Target, the BRCT domain of Flavobacterium psychrophilum DNA ligase: VVSNKLLGKIFVVSGVFEIYSRDELKKAIEDNGGKVGSSISAKTNYVIAGQNMGPAKLEKANQLKVSIISESDFSALLTS

Starting nanobody, numbered sequentially along the chain: QVQLQESGGGLVQAGGSLRLSCAASGFTFSNGTMGWYRQAPGKEREFVAAINGNGITLYADSVKGRFTISRDNAKNTVYLQMNSLKPEDTAVYYCAAMAIIRGKFRGYWGQGTQVTVSS

Computed backbone of the complex, before any changes:
Amino acid sequence: VVSNKLLGKIFVVSGVFEIYSRDELKKAIEDNGGKVGSSISAKTNYVIAGQNMGPAKLEKANQLKVSIISESDFSALLTS
Amino acid sequence: QVQLQESGGGLVQAGGSLRLSCAASGFTFSNGTMGWYRQAPGKEREFVAAINGNGITLYADSVKGRFTISRDNAKNTVYLQMNSLKPEDTAVYYCAAMAIIRGKFRGYWGQGTQVTVSS
Repeated sequence: VVSNKLLGKIFVVSGVFEIYSRDELKKAIEDNGGKVGSSISAKTNYVIAGQNMGPAKLEKANQLKVSIISESDFSALLTS
Repeated sequence: QVQLQESGGGLVQAGGSLRLSCAASGFTFSNGTMGWYRQAPGKEREFVAAINGNGITLYADSVKGRFTISRDNAKNTVYLQMNSLKPEDTAVYYCAAMAIIRGKFRGYWGQGTQVTVSS
């Protein structure tokens, strides 16, 4: 039985992180029922933003009102 | 099965210190990312600190400089040293583990330990 903590949630992973690698974050999303998108869209639920997230992605997330969270915020979603 | 058991909570006056411990079992501890979260009454659970398998740490801004996370892989235990405690630090503190179990990243909580900081 696969974990479904993130079922129905679409994530974009952008930037460089302290605790996790980008690949670890993507695996954690997928292993718990979420999906990783390649670009920010109106269907995106969260952007997991690290250092050096580009200004274009930040502007697009804000324009589309997509939630921007940190790696630590993401960990809380996974353990709640 | 993964088990996380917190200890070390209690009542302390503002400015005081406490050290929380979390004993872990049921996974390869040295590879797991361990963390602490807290939840005050009426609030959402919030991140406090994390330490990955390589010893890299991350802290919430509200505790930076006051709290220190560390791990002892020989004892499968993670610690949170809490100094200069403030009443707003009052919460139930939860140990968390992010680990690969049977090829999948999973997250687990402990049962929590109460920390109460009186003014």

The site spans the target's loop residues Ile19 and Tyr20 and two helical stretches, Glu24 to Asn32 and Glu71 to Thr79. The binder's CDR1 and CDR2 meet the loop, CDR3 runs along the first stretch, and the framework rests on the second. All structures and effects on binding here are computed, not measured. Each step edits the reference, the best binder so far.

F105L changes a CDR3 residue that lies against target Lys27 and Ala28 and hydrogen-bonds through its backbone to Asp31 and Asn32. Does predicted binding go down?

Result: Yes, sharply. The variant cannot be placed reliably on the target. In this design, leucine may fill the ring's space too poorly to anchor the loop.

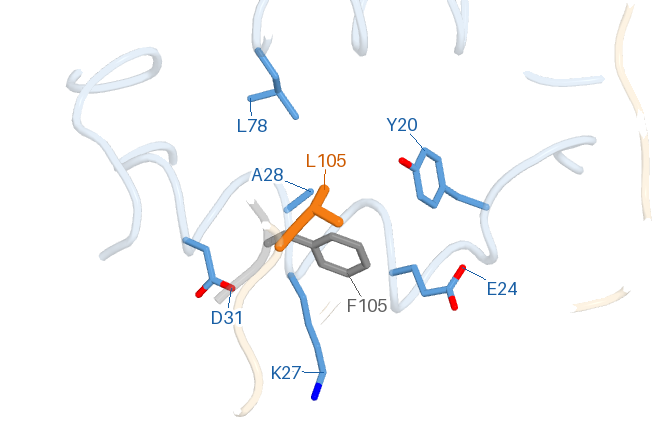
F105L near target Lys27, Ala28 and Asp31, with the old side chain gray, the new one orange and target residues blue. Dashes in these pictures mark polar contacts in a single prediction; the discussion ignores those that don't recur across predictions.

In CDR1, Thr33 rests against target Tyr20. Does T33L undermine what the reference does well?

Result: No, it is predicted to keep pace, and the reference stands. Leucine also reaches target Ile19, but binder Phe105 loses touch with target Lys27, perhaps offsetting the gain.

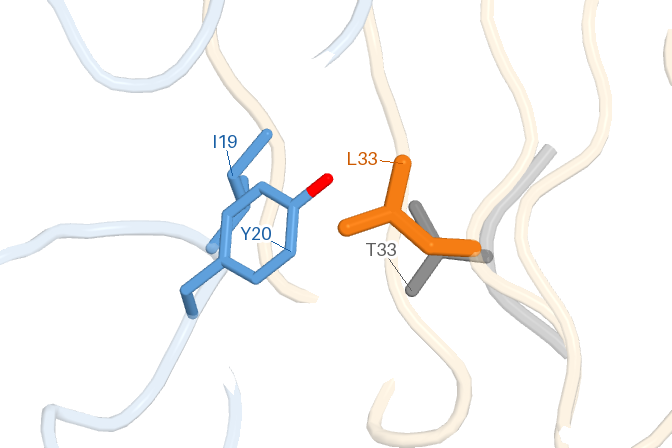
T33L beside target Ile19 and Tyr20.

Tyr108 in CDR3 only grazes target Thr79. Might Y108A be expected to bind more poorly?

Result: Yes, poorer binding is expected, and no dependable pose emerges. So slight a contact hardly explains this; the ring may support the binder's own loop.

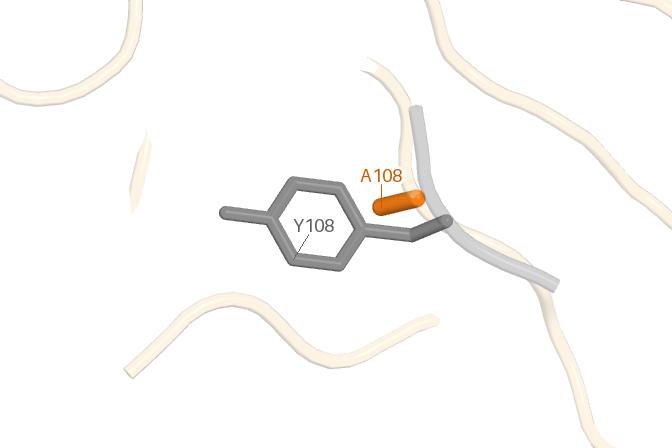
Y108A, with no target residue close enough to draw.

Leu58 in CDR2 sits against target Ile19 and Glu71. After L58N, does predicted binding fall?

Result: Yes, it falls steeply, and the docking becomes uncertain. A polar amide probably makes a poor partner for the hydrocarbon side chain of target Ile19.

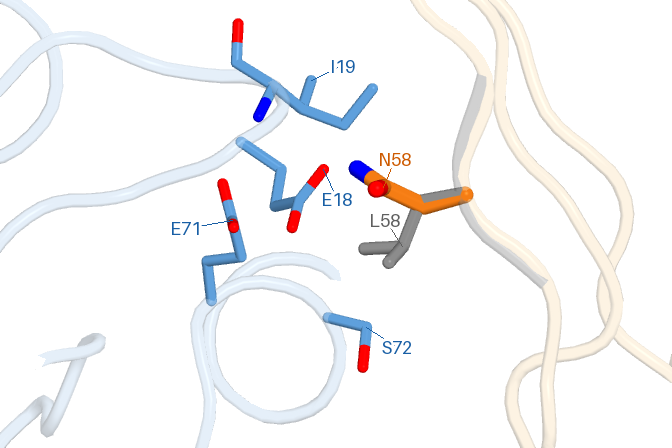
L58N laid onto the reference pose, near target Ile19 and Glu71.

Ile56 in CDR2 brushes target Glu18 and Ile19. Does I56T undermine the modelled interface?

Result: No, it keeps pace, though it is not carried forward. Threonine makes the same faint contacts, suggesting that this position contributes little.

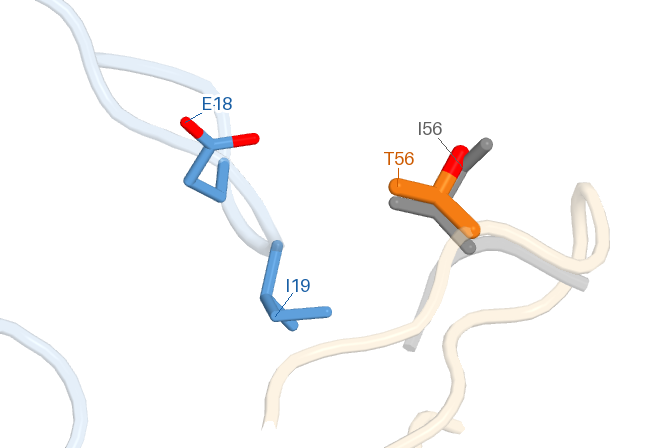
I56T beside target Glu18 and Ile19.

L58H puts histidine where the CDR2 leucine meets target Ile19 and Glu71. Might this variant bind more poorly?

Result: Yes, far poorer binding is expected, with no settled pose. Both polar replacements fare badly, which points to a need for leucine's shape or hydrophobicity.

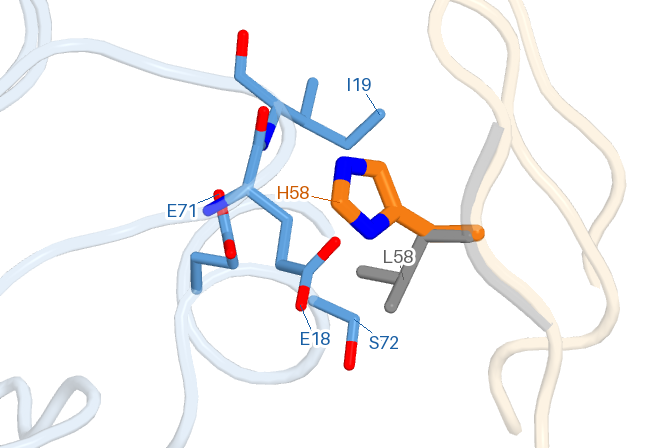
L58H laid onto the reference pose, near target Ile19 and Glu71.

F105N swaps the CDR3 ring lying on target Lys27 and Ala28 for a small amide. Does computed binding drop?

Result: Yes, a long way, and the binder's position is unclear. Asparagine could in principle keep the backbone hydrogen bonds, so lost side-chain packing is the likelier cause.

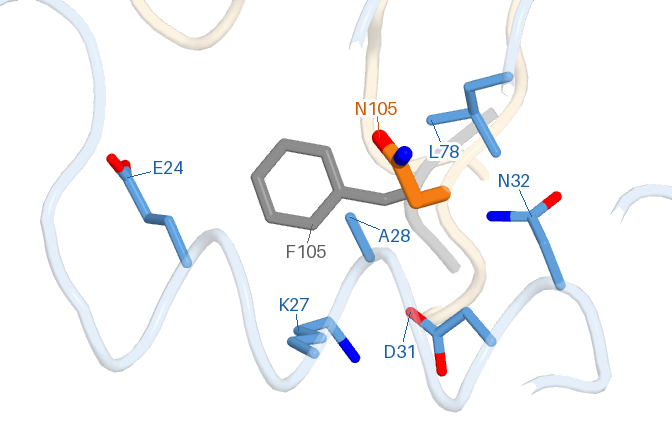
F105N laid onto the reference pose, near target Lys27, Ala28, Asp31 and Asn32.

Ile101 in CDR3 has no lasting contact with the target. Does I101V undermine the reference?

Result: No, predicted binding improves, and this variant becomes the reference. Valine, one carbon smaller, makes no consistent contact either, so the contacts leave the gain unexplained.

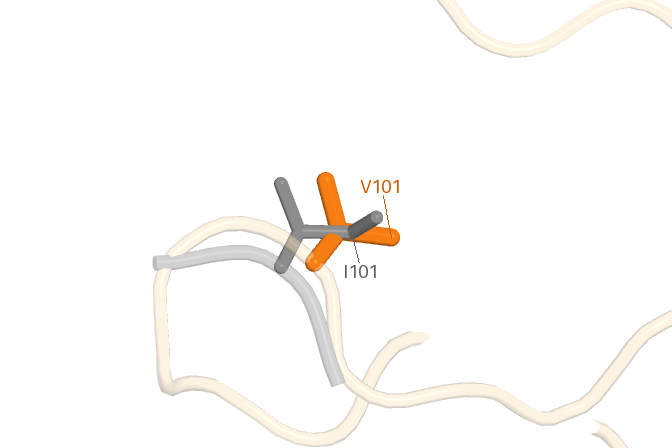
I101V, with no target residue within drawing range.

Gly107 in CDR3 lightly touches target Lys5, Leu78 and Thr79. Might G107D be expected to weaken binding?

Result: Yes, much weaker binding is expected, and no reliable complex is found. There may be no room for a charged side chain, or the loop may need glycine's backbone freedom.

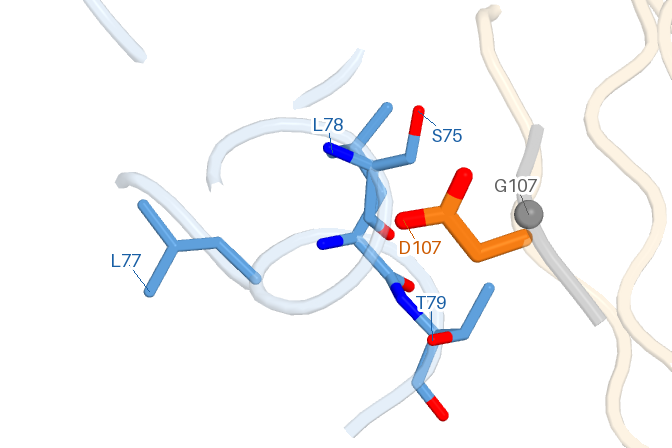
G107D laid onto the reference pose, near target Ser75, Leu78 and Thr79.

Y108H puts a smaller ring at the CDR3 position that skims target Thr79. Does predicted binding go down?

Result: No, it stays level, and the reference is unchanged. Histidine still skims Thr79, while binder Trp109 gains target Ser80 and binder Phe105 loses target Glu24. Given the loss with alanine, a ring here seems useful.

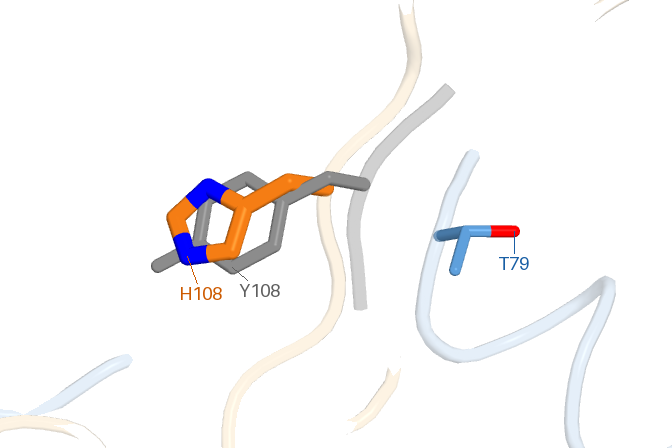
Y108H beside target Thr79.

In the current reference, Thr33 of CDR1 contacts both target Ile19 and Tyr20. Does T33Y undermine that fit?

Result: Yes, severely in the prediction, leaving no trustworthy pose. Since leucine is tolerated, tyrosine's long, rigid ring is probably too bulky.

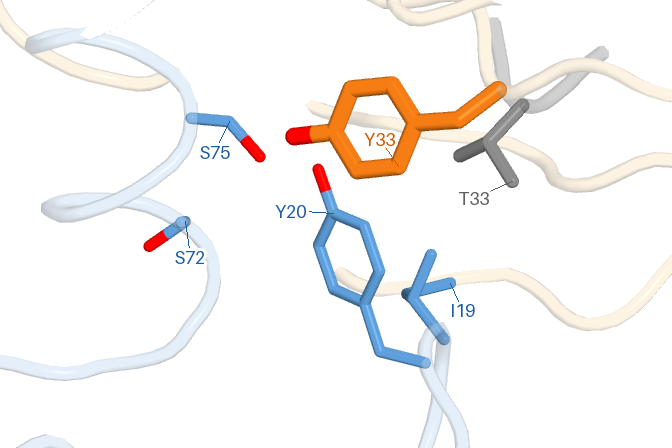
T33Y among target Ile19, Tyr20, Ser72 and Ser75.

Arg106 in CDR3 leans on target Ser3 and hydrogen-bonds to Asn32 and the backbone of Asp31. Might R106L bind more poorly?

Result: No; it is expected to bind better, and it joins I101V in the reference. Leucine gives up the hydrogen bonds and only brushes those residues, so the contacts do not account for the gain. Arginine's bonds may not repay the cost of immobilizing a long, well-hydrated side chain.

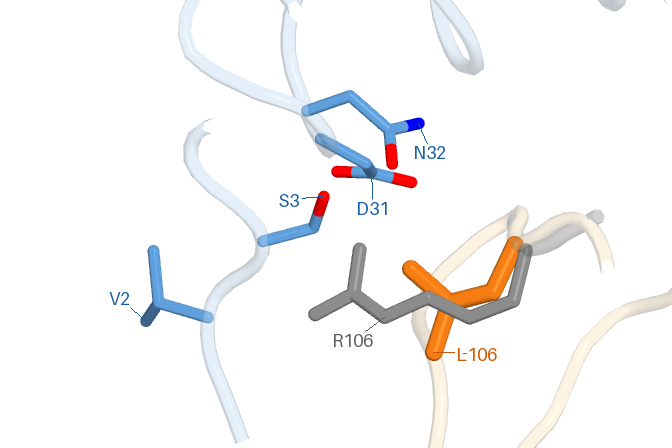
R106L near target Ser3, Asp31 and Asn32.

Binder Phe105 now lies against target Tyr20, Lys27 and Ala28. After F105L in this background, does predicted binding fall?

Result: No, it holds level, though the reference keeps phenylalanine. Leucine contacts target Glu24, Lys27 and Ala28 and retains the backbone bonds, while binder Met98 and Ile100 lose target Ser75 and Lys27, respectively. The neighbouring CDR3 edits may make the loop more forgiving.

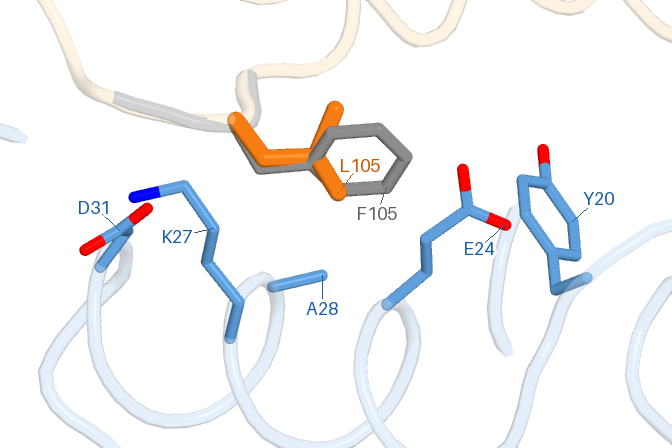
F105L near target Tyr20, Glu24, Lys27 and Ala28.

Ala50 in CDR2 touches target Ile19. Does A50L undermine what the reference does well?

Result: No, it builds on it with a large predicted gain and is carried forward. Leucine keeps target Ile19 and reaches Ser72, although binder Met98 loses target Leu78. The larger hydrophobic side chain probably fills space that alanine leaves empty.

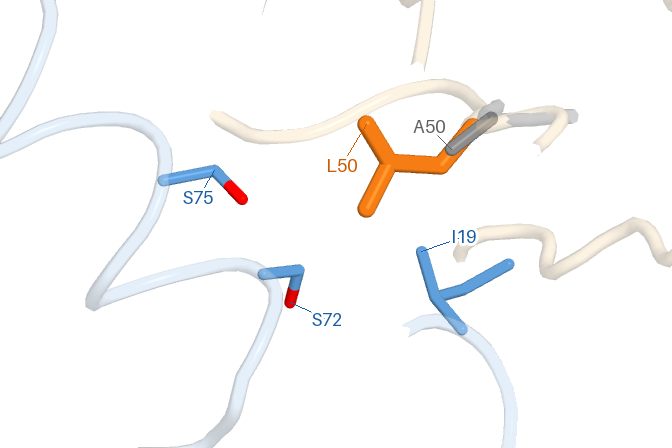
A50L beside target Ile19, Ser72 and Ser75.

Binder Phe105 now nestles among target Tyr20, Glu24, Lys27, Ala28 and Leu78, its backbone bonded to Asp31 and Asn32. Might F105P bind more poorly?

Result: Yes, far poorer binding is expected, with no convincing placement. Proline lacks both the aromatic ring and a backbone NH, so it probably disrupts packing and hydrogen bonding together.

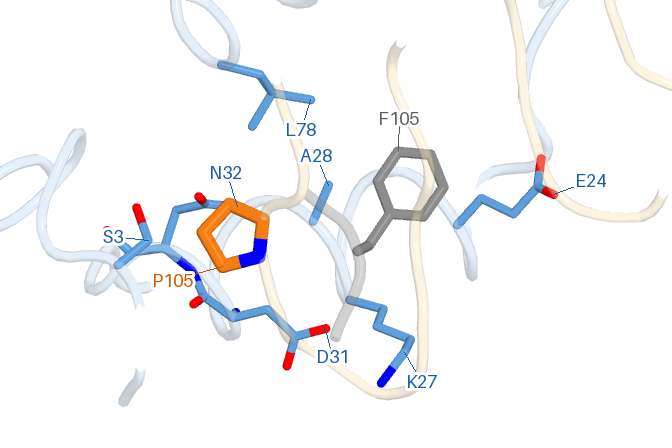
F105P laid onto the reference pose, near target Ala28, Asp31 and Asn32.

F105L replaces that same well-surrounded ring, this time with binder Leu50 present. Does computed binding decline?

Result: Yes, it declines. Leucine keeps the backbone bonds and target Lys27 and Ala28 but misses Tyr20, Glu24 and Leu78, while binder Met98 regains Leu78. How well leucine substitutes appears to depend on the rest of the binder.

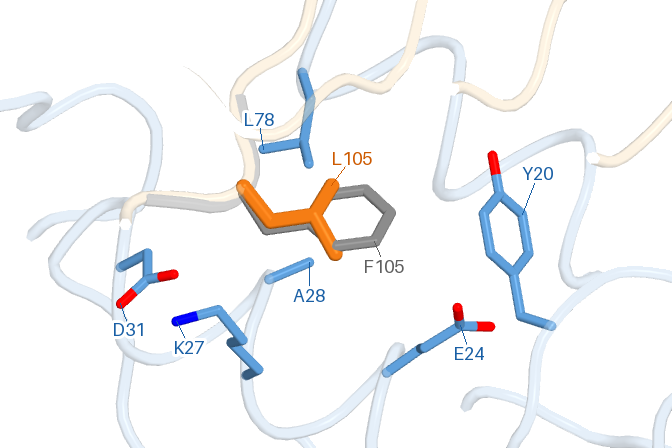
F105L among target Tyr20, Glu24, Lys27, Ala28 and Leu78.

F105D puts a short acid where the binder's ring spans target Tyr20, Ala28 and Leu78. Does it undermine the reference?

Result: Yes, predicted binding suffers greatly, and the pose is unresolved. Aspartate likely sacrifices packing while bringing negative charge near target Glu24 and Asp31.

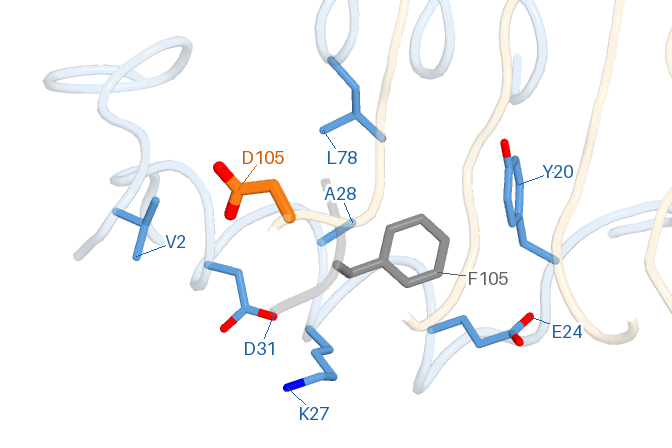
F105D laid onto the reference pose, near target Glu24, Lys27 and Asp31.

F105E places a longer acid where the same ring meets target Glu24 and Lys27. Might it bind more poorly?

Result: Yes, much poorer binding is expected, again without a dependable pose. Extra length brings no rescue, suggesting that this patch prefers nonpolar bulk despite the nearby lysine.

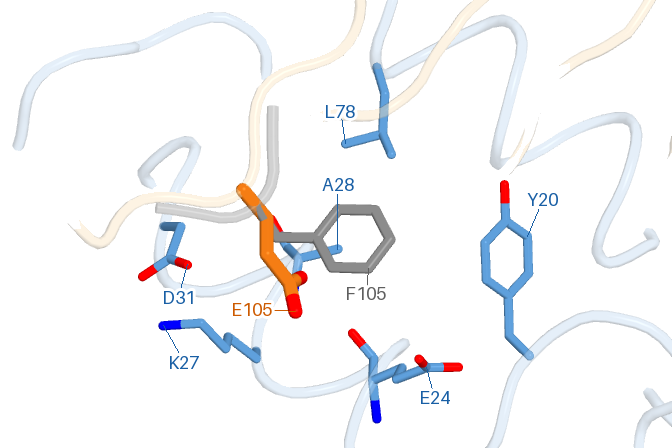
F105E laid onto the reference pose, near target Glu24, Lys27 and Leu78.

Gly103 in CDR3 hydrogen-bonds through its backbone to target Lys27. After G103K, does predicted binding go down?

Result: No, it stays level, and the edit is not kept. The backbone bond persists, and the added side chain probably faces solvent.

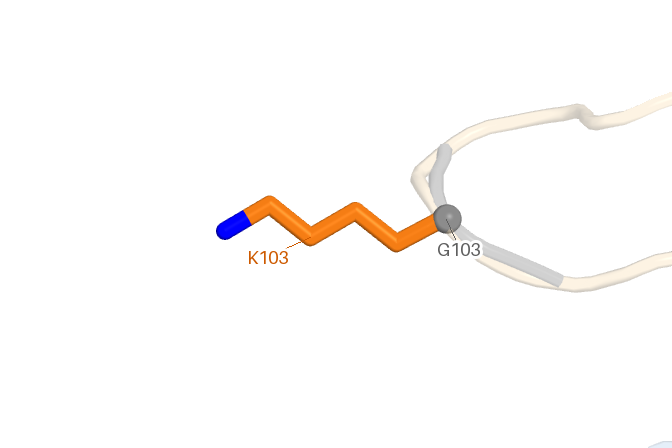
G103K, with no target residue drawn.

The best design overall is A50L/I101V/R106L, predicted to bind far better than the start and modelled with a confident interface: QVQLQESGGGLVQAGGSLRLSCAASGFTFSNGTMGWYRQAPGKEREFVALINGNGITLYADSVKGRFTISRDNAKNTVYLQMNSLKPEDTAVYYCAAMAIVRGKFLGYWGQGTQVTVSS

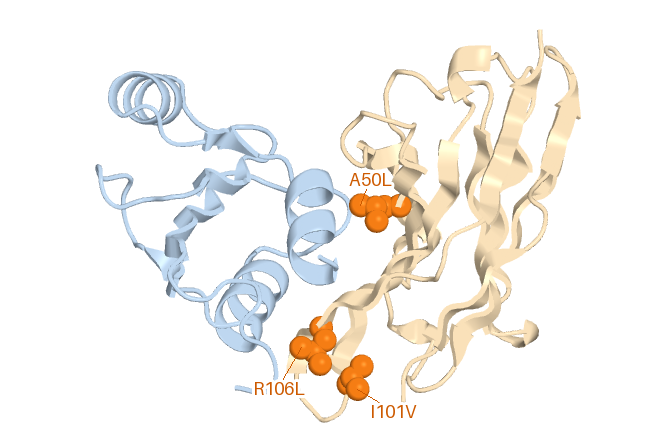
The final complex, with the target pale blue, the binder pale orange and the side chains changed by A50L/I101V/R106L as orange spheres.

For this target, the predictions favor hydrophobic packing around its Ile19, supplied by binder Leu50 and Leu58, with a moderately sized threonine or leucine at position 33. They also favor binder Phe105, whose ring reaches target Tyr20, Ala28 and Leu78 while its backbone bonds to Asp31 and Asn32; leucine matches it in only one background. Elsewhere in CDR3 they favor Val101, Leu106, a ring at 108, and Gly107, whose backbone bonds to target Lys5 in the final model. Framework Tyr37, Phe47 and Trp109 cover target Ser72, Ala76 and Thr79, though no step tests them. The binder edits to avoid, by these predictions, are polar residues at 58, tyrosine at 33, aspartate at 107, alanine at 108, and asparagine, acids or proline at 105.